# Shaping an antibody against a KTSC domain protein

A lone tryptophan sits on a strand of our target, a KTSC domain-containing protein from Alphaproteobacteria. It shares the binding site with a cluster of acidic residues, several arginines and a strand whose backbone is open to hydrogen bonding.

The target sequence: MRYLCNEKARGVCLMPSTAIRRIIYDPTDRELWVTFVSGREYVYFDVPPEKFSAFSHASSRGGFFNREIRDQYAYREVTRVHRQAS

The starting binder, an antibody Fv: VH: QVQLVESGGGVVRPGRSLRLSCAASGFTLIDYLMNWVRQAPGKGLEWVAYIFGEESVIYYRDSVKGRFTISRDDSKNTLYLQMNSLRTEDTAVYYCARWLDDVIIIGQEPSEDEVWGLGTTVTVSS VL: DIVMTQSPLSLSVTPGEPASISCRSSQSLLMPKGINFLDWYLQKPGHSPQLLIYLGSNRASGVPDRFSGSGSGTEYTLKISRVEAEDVGVYYCMQDYENPLTFGQGTKLEIK

Backbone model:
């Protein structure tokens, strides 16, 4: 299986997998940390607890993410090491 | 009562196949990160594969990739490991396990415990 | 692959005395928000493995408070404040930071 496609991405299954490996929610800061199977990690800001609860209980986390999270909240990619070119 | 029961182990010659089963009770497999972990005689633990979610996200250790297939039958609430082209190095006790939830809430404990089966023995020898 | 290295590989302990087991990872297991993806397991003789410590320092349900985990990044320690006869077995650290999941070699704990 070369790619994972949720049922909402019909006709565009050329994208890399968006399968979710891990979810971390910080309820104090309302930050949602999402790690994909690829190992890439993103933090989403200002995610309400009720949205997180729906996400955590979704039968398809990748599908929920694409519909309800990806384009709805400010985010950044998290990297462990960032070196400026010298 | 949460329980995992493995079966399907046996003694086979190299190049043959076996299918391991792991019957789950007290919870629904599709909702959890399910793993196979093996232990060769007198050796340590070695992770083999996992499957999780309705999307069936699967990963294998490199030494079994292409030979082993993890799957589940939701109607029987049973996890499987199809082991093809078996080698003597695959000789081990095979455990299935439900690991802690991969959803972490900062400041909160997990709602459920990790669960292991008792293991089933696979012996691959001439 | 992340290599997990345990030390010592074998311990022999008088009951009531402390024990300490080290685990070193070949790369950091520390994720944002201070979470370390390092677990400790005990396999008692003739039994399946059981989770003792998850995410570096949290005791699993039913684990006595004489067990504690500490460390961060690449170095982790499991401590038993007073070893009891029921603590005999092989201890493993394991990382769930990235695929493939990997275990340390194991540390066998015996009673003198």
């Amino acid at each position: 299986m070369r790619y994972l496609c949720n049922e909402k991405a019909r006709g565009v299954c050329l994208m890399p997998s968006t399968a979710i490996r891990r979810i971390i929610y910080d309820p104090t800061d309302r930050e949602l940390w999402v790690t994909f199977v690829s190992g890439r990690e993103y933090v989403y800001f200002d995610v309400p607890p009720e949205k997180f609860s729906a996400f955590s209980h979704a039968s398809s986390r990748g599908g929920f993410f694409n519909r309800e999270i990806r384009d709805q909240y400010a985010y950044r990619e998290v990297t462990r090491v960032h070196r400026q070119a010298s | 009562q949460v329980q995992l029961v493995e079966s399907g182990g046996g003694v086979v010659r190299p190049g043959r196949s076996l299918r391991l089963s792991c019957a789950a009770s007290g919870f629904t497999l599709i909702d959890y990160l399910m793993n196979w972990v093996r232990q060769a005689p007198g050796k340590g633990l070695e992770w083999v594969a996992y499957i999780f979610g309705e999307e069936s996200v699967i990963y294998y250790r490199d030494s079994v990739k292409g030979r082993f297939t993890i799957s589940r039958d939701d109607s029987k609430n049973t996890l499987y490991l199809q082991m093809n082209s078996l080698r003597t190095e695959d000789t081990a006790v095979y455990y299935c396990a439900r690991w802690l939830d991969d959803v972490i809430i900062i400041g909160q404990e997990p709602s459920e415990d990790e669960v292991w089966g008792l293991g089933t023995t696979v012996t691959v020898s001439s | 692959d992340i290599v997990m290295t345990q030390s010592p590989l074998s311990l022999s302990v008088t009951p009531g005395e402390p024990a300490s087991i080290s685990c070193r990872s070949s790369q950091s297991l520390l994720m944002p928000k201070g979470i370390n993806f390092l677990d400790w397991y005990l396999q008692k003789p003739g039994h399946s493995p059981q989770l003792l410590i998850y995410l570096g320092s949290n005791r699993a349900s039913g684990v006595p408070d004489r067990f504690s985990g500490s460390g961060s990044g690449t170095e982790y320690t499991l401590k038993i404040s007073r070893v009891e006869a029921e603590d005999v077995g092989v201890y493993y650290c394991m990382q769930d930071y990235e695929n493939p999941l990997t275990f340390g070699q194991g540390t066998k704990l015996e009673i003198k």

All binding outcomes here are predicted from computed models of the complex, so neither structures nor results are measured. Binder residues carry HC for heavy chain or LC for light chain, and unprefixed residues belong to the target. Numbering is sequential along each chain.

In the starting model, CDR-H3 pairs with the target strand: HC D102, HC I104 and HC I106 make backbone hydrogen bonds along I23 and Y25. CDR-H2 meets S59, S60 and G62. LC K33 lies against the tryptophan, W33, and forms salt bridges with D26, D29 and E31, while LC D96 pairs with R21 and R22. This design is the current lead as the trials begin.

## 1. What do LC M31G and LC P32V do near the tryptophan?

The pair is about level with the current lead by the score and is not kept. LC M31 only grazes T35 and E41, and glycine there makes no lasting contact. Valine retains the proline's packing on W33 and adds E41. Elsewhere, LC F37 loses I24, and HC Y50 and HC E55 give up hydrogen bonds to R21 and G62, respectively, with little net effect.

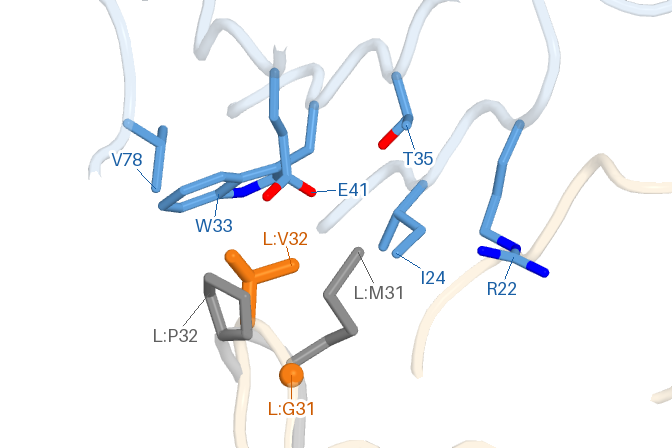
LC M31G and LC P32V are shown near W33, T35 and E41, with old side chains in gray, new ones in orange and target residues in blue. Dashes in these pictures mark polar contacts in a single prediction; only those that persist from model to model count as bonds in the text.

## 2. How do HC I106L and LC D96P fare together?

By the score, this variant is far inferior. Leucine preserves the isoleucine's packing on I24 and D26 and its backbone bond to Y25. Proline makes backbone hydrogen bonds with R21 and R22 but cannot replace the aspartate's salt bridges to them. Losing that negative charge is a plausible cause, although the leucine's different shape may also matter.

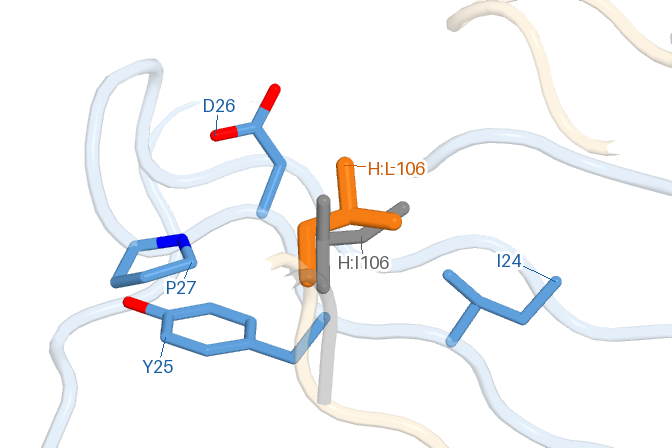
HC I106L appears beside target residues I24, Y25, D26 and P27.

## 3. What happens with HC V103D and HC I104W?

The result is inferior by the score. Aspartate stays against I23 and gains a salt bridge to R61, but gives up the valine's packing on target F52. Tryptophan reproduces the isoleucine's contacts, while nearby HC D102 loses its backbone bond to I23. A charge at a hydrophobic position, extra bulk next door, or both may unsettle the strand pairing.

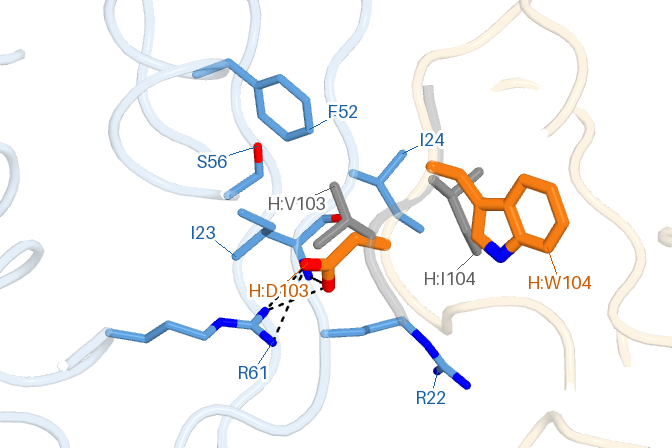
HC V103D and HC I104W are drawn with the target's I23, I24, F52 and R61.

## 4. What does LC F37P change?

This mutation is inferior by the score, so the starting design remains the current lead. The phenylalanine rests on R22 and I24, whereas proline only brushes R22. HC D102 and HC I104 pick up packing on that arginine, apparently without making up for the missing ring. Proline may also strain the light-chain backbone.

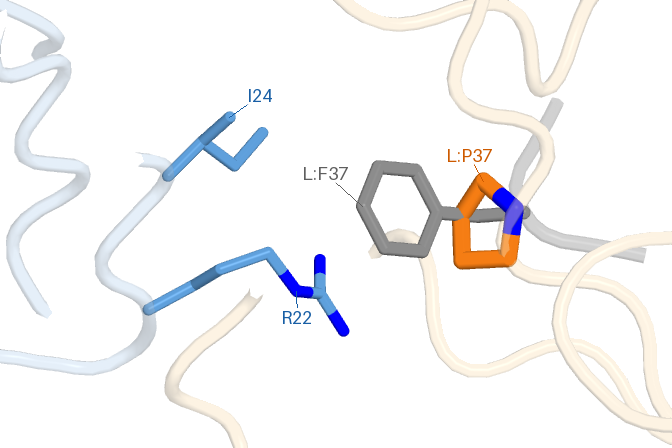
A close-up shows LC F37P with target residues R22 and I24.

## 5. Where do HC E54Q and HC E55D take the design?

They make it superior by the score, and both are carried into the new current lead. Glutamine lies against S59 as glutamate did. The shorter aspartate keeps the hydrogen bonds to S60 and the G62 backbone and now also packs against S60. HC D101 gains a salt bridge to R61. A closer fit to this target loop could explain the gain, as could removing a charge at HC 54, and the trial cannot separate the two.

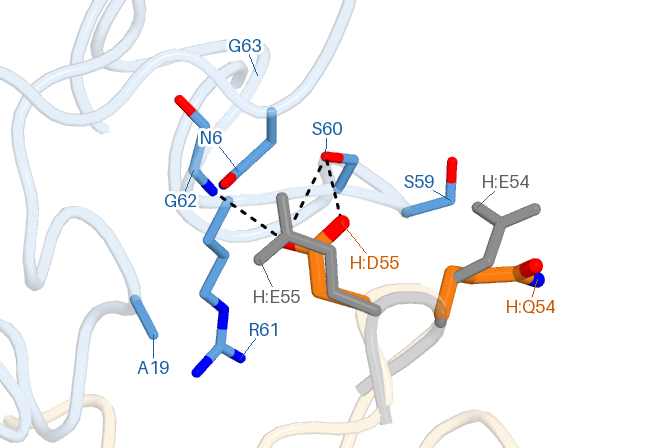
HC E54Q and HC E55D are seen alongside the target's S59, S60, R61 and G62.

## 6. Does HC F52G make a difference?

Hardly any by the score, and the current lead stays. This binder phenylalanine only skims I20 and R61, and glycine has no stable contact with the target. The salt bridge from HC D101 to R61 also disappears, suggesting that neither it nor the ring contributes much.

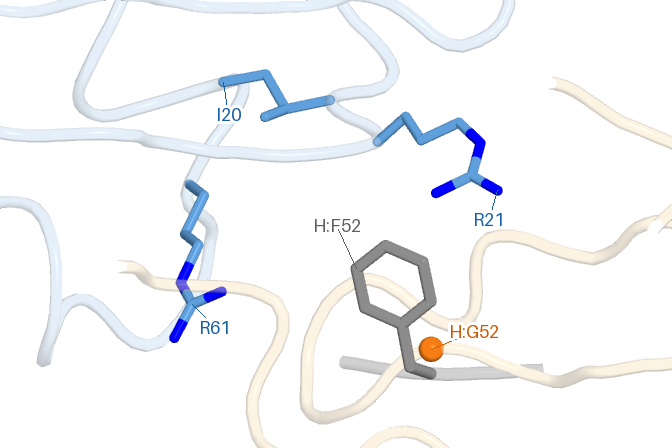
HC F52G is pictured with target residues I20, R21 and R61.

## 7. What comes of HC D55H with HC I106T?

The combination is far inferior by the score. Its placement on the target is too uncertain for contacts to explain why. In the current lead, HC D55 hydrogen bonds to S60 and G62, and HC I106 covers I24 and D26. A larger, mostly neutral histidine might fit the first site poorly, and a polar threonine would offer less hydrophobic surface at the second.

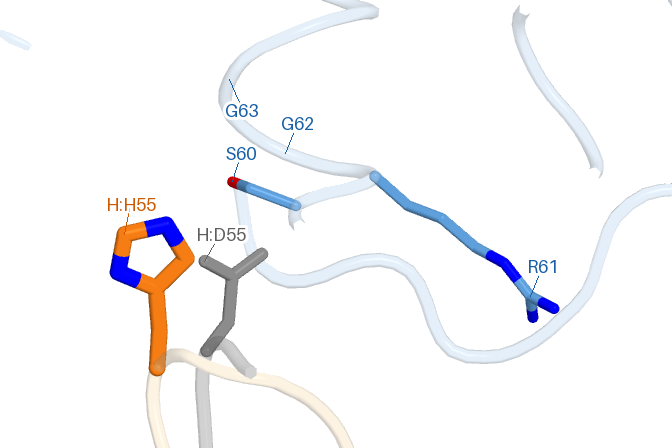
HC D55H is shown near the target's S60, R61, G62 and G63, with the variant superimposed on the earlier design's pose.

## 8. How does the design respond to HC Q54W and HC I105L?

It becomes far inferior to the current lead by the score. Tryptophan still touches S59. Leucine keeps the isoleucine's contacts with P27 and target F52 and adds Y25. The contacts do not account for the drop, and either mutation could be responsible.

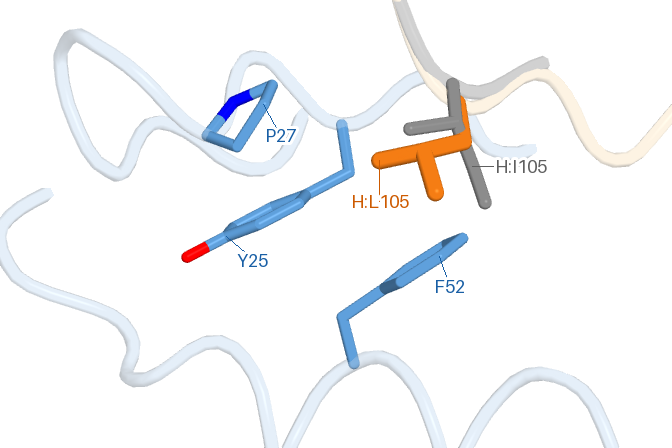
This view shows HC I105L with the target's Y25, P27 and F52.

## 9. What if HC I105L is paired with HC I106Y?

This pairing, too, is far inferior by the score. Leucine again adds Y25 to its neighbors. Tyrosine holds the backbone bond to Y25 and the packing on D26 but loses I24, which may be costly. The shared leucine is also a suspect: isoleucine branches at its beta carbon, a shape that favors extended strands, and leucine does not.

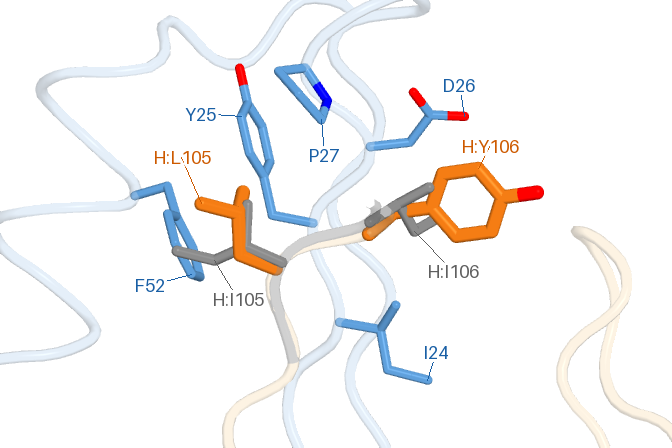
HC I105L and HC I106Y appear with target residues I24 through P27 and F52.

## 10. What is the effect of HC I105V and HC S111P?

The score is essentially unchanged, and neither is adopted. Valine reaches P27 and target F52 just as isoleucine does, while HC 111 has no persistent target contact as serine or proline. Valine is also beta-branched, which fits the idea that shape matters at HC 105.

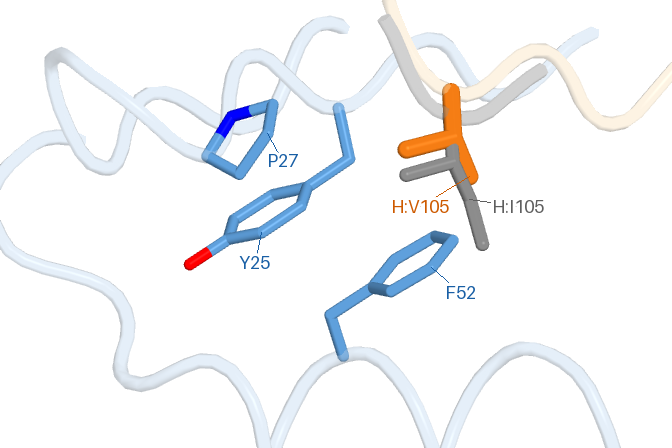
HC I105V is drawn beside the target's Y25, P27 and F52.

## 11. How does HC F52E play out?

It roughly ties with the current lead by the score and is set aside. Where phenylalanine made only glancing contact, glutamate forms a salt bridge with R61. Meanwhile, HC Y50 loses its hydrogen bond to R21 and LC D96 its salt bridge to R22. The changes may cancel, or the new ion pair may be worth little in competition with water.

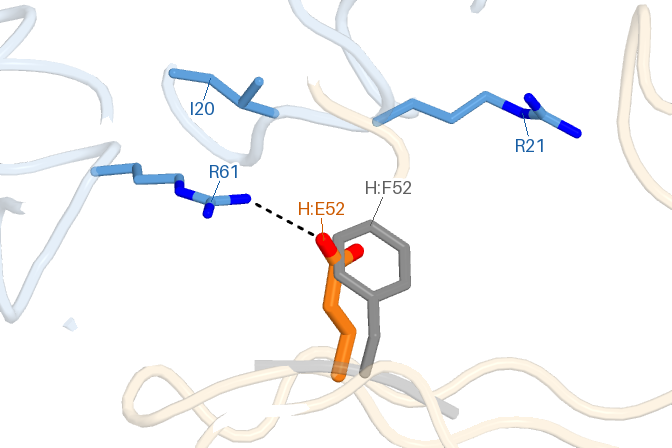
A close-up shows HC F52E near target residues I20, R21 and R61.

## 12. What does HC D102P do at the paired strand?

The proline variant is superior by the score and becomes the current lead. In the preceding lead, the aspartate forms a salt bridge with R21, packs against R22 and bonds to the I23 backbone. Proline keeps only the backbone bond. Its ring restricts the chain, so it may hold CDR-H3 in a shape ready for pairing.

The light chain may contribute as well: LC M31 now meets W33, LC Q27 hydrogen bonds to H82, and LC Y97 gains a backbone bond to R22. The improvement comes despite lost links from HC Y50 to R21, HC D101 to R61 and LC D96 to R22.

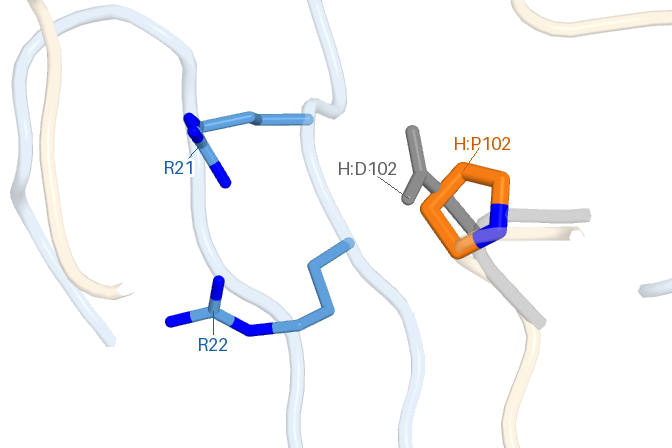
HC D102P is seen with the target arginines R21 and R22.

## 13. How does LC F37Q compare?

By the score it is inferior, so phenylalanine stays. Glutamine still lies along R22 but misses I24, and LC M31 slips off W33. As with proline here, the broad aromatic surface seems hard to replace. The I24 contact alone is unlikely to be the whole reason, since it vanishes in trial 1 without a clear cost.

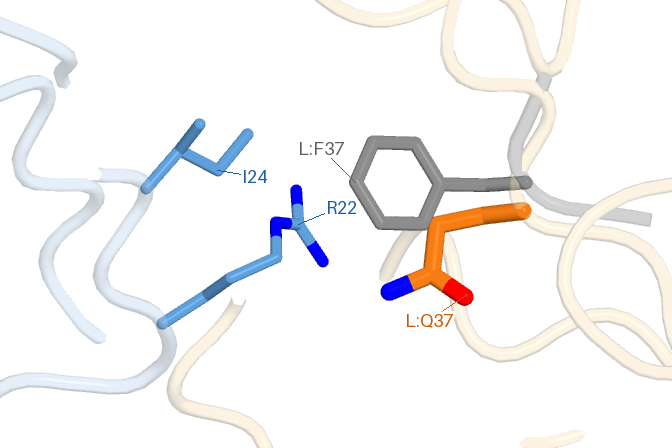
LC F37Q is pictured next to the target's R22 and I24.

## 14. What follows from LC P32M?

The design is on a par with the current lead by the score, and proline is retained. Methionine takes over the packing on W33, while LC Y97 loses its hydrogen bond to R80. The longer side chain finds no additional partner.

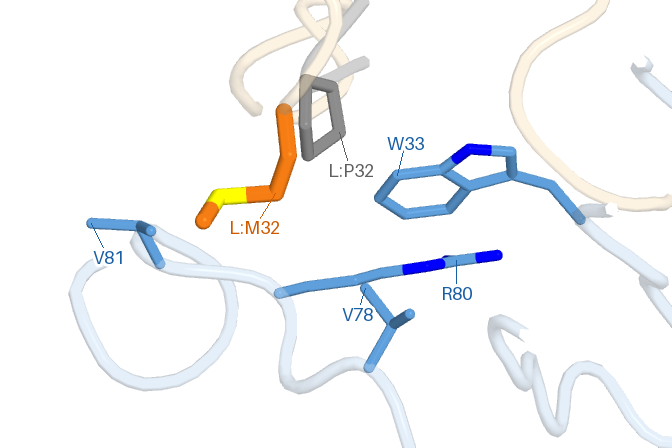
LC P32M appears with target residues W33, V78, R80 and V81.

## 15. What does LC P32V do on its own?

Again the score barely moves, and the mutation is not kept. Valine sits on W33 in place of proline, and LC M31 adds a contact with E41. The tryptophan's flat face appears to accept several nonpolar shapes.

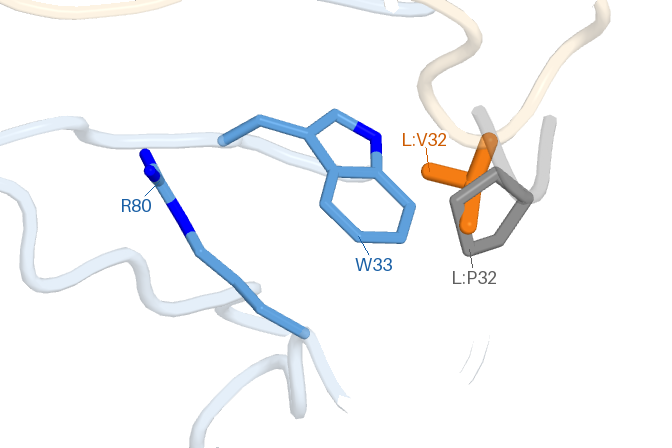
This view shows LC P32V with the target's W33 and R80.

## 16. And LC P32V together with LC Y97F?

These are comparable to the current lead by the score, and neither is carried forward. Valine again covers W33. Phenylalanine keeps the tyrosine's packing on R80 and its backbone bond to R22, but loses the hydrogen bond to R80. Contacts from LC Q27 to H82 and LC M31 to W33 also go, suggesting that these peripheral interactions count for little.

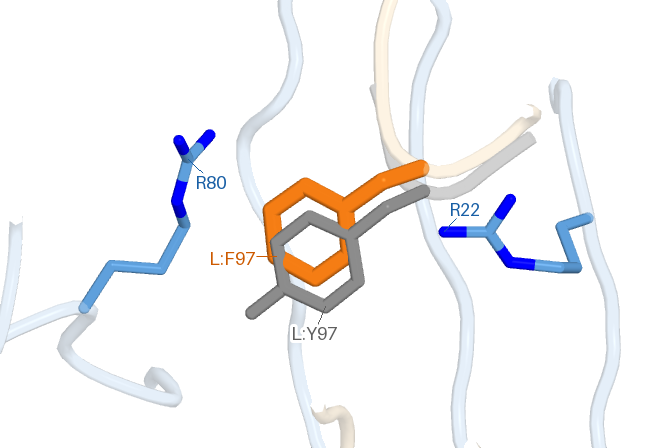
LC Y97F is drawn with target residues R22 and R80.

## What this target wants from a binder

The best design comes from trial 12 and carries HC E54Q, HC E55D and HC D102P. It is far superior to the start by the score, and its interface is predicted with confidence.

Its sequence: VH: QVQLVESGGGVVRPGRSLRLSCAASGFTLIDYLMNWVRQAPGKGLEWVAYIFGQDSVIYYRDSVKGRFTISRDDSKNTLYLQMNSLRTEDTAVYYCARWLDPVIIIGQEPSEDEVWGLGTTVTVSS VL: DIVMTQSPLSLSVTPGEPASISCRSSQSLLMPKGINFLDWYLQKPGHSPQLLIYLGSNRASGVPDRFSGSGSGTEYTLKISRVEAEDVGVYYCMQDYENPLTFGQGTKLEIK

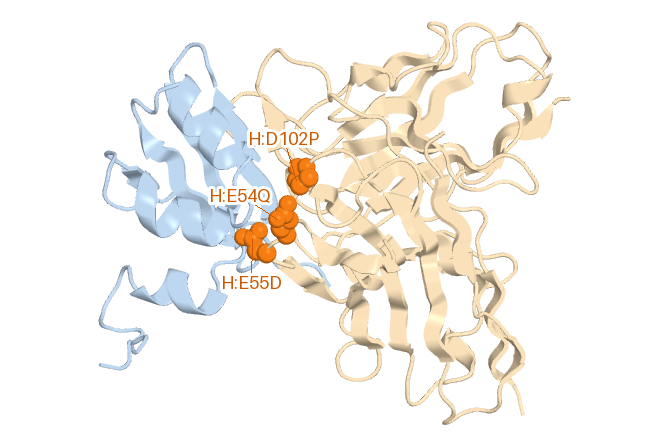
The final complex shows the target in pale blue and the binder in pale orange, with side chains that differ from the start as orange spheres.

The predictions favor a CDR-H3 that pairs backbone to backbone with I23 and Y25. Proline suits HC 102, followed by beta-branched hydrophobic residues at HC 103 to 106 that cover I23, I24, P27 and target F52. Against the S59 to G62 stretch, the favored combination is glutamine at HC 54 with aspartate at HC 55.

On the light chain, the models prefer phenylalanine at LC 37, over R22 and I24, and accept proline, valine or methionine at LC 32, against W33. The best design also keeps LC D96 beside R21 and LC K33 at the acidic cluster, although no trial tests that lysine. HC 52 tolerates very different side chains.

The clearest change to avoid is removing the aromatic ring at LC 37. The predictions also caution against a charge at HC 103, bulk at HC 104, leucine at HC 105, and replacing HC I106 or LC D96, though each is seen only alongside another mutation. Overall, predicted binding seems to depend more on the shape and packing of the paired strand than on extra salt bridges around it.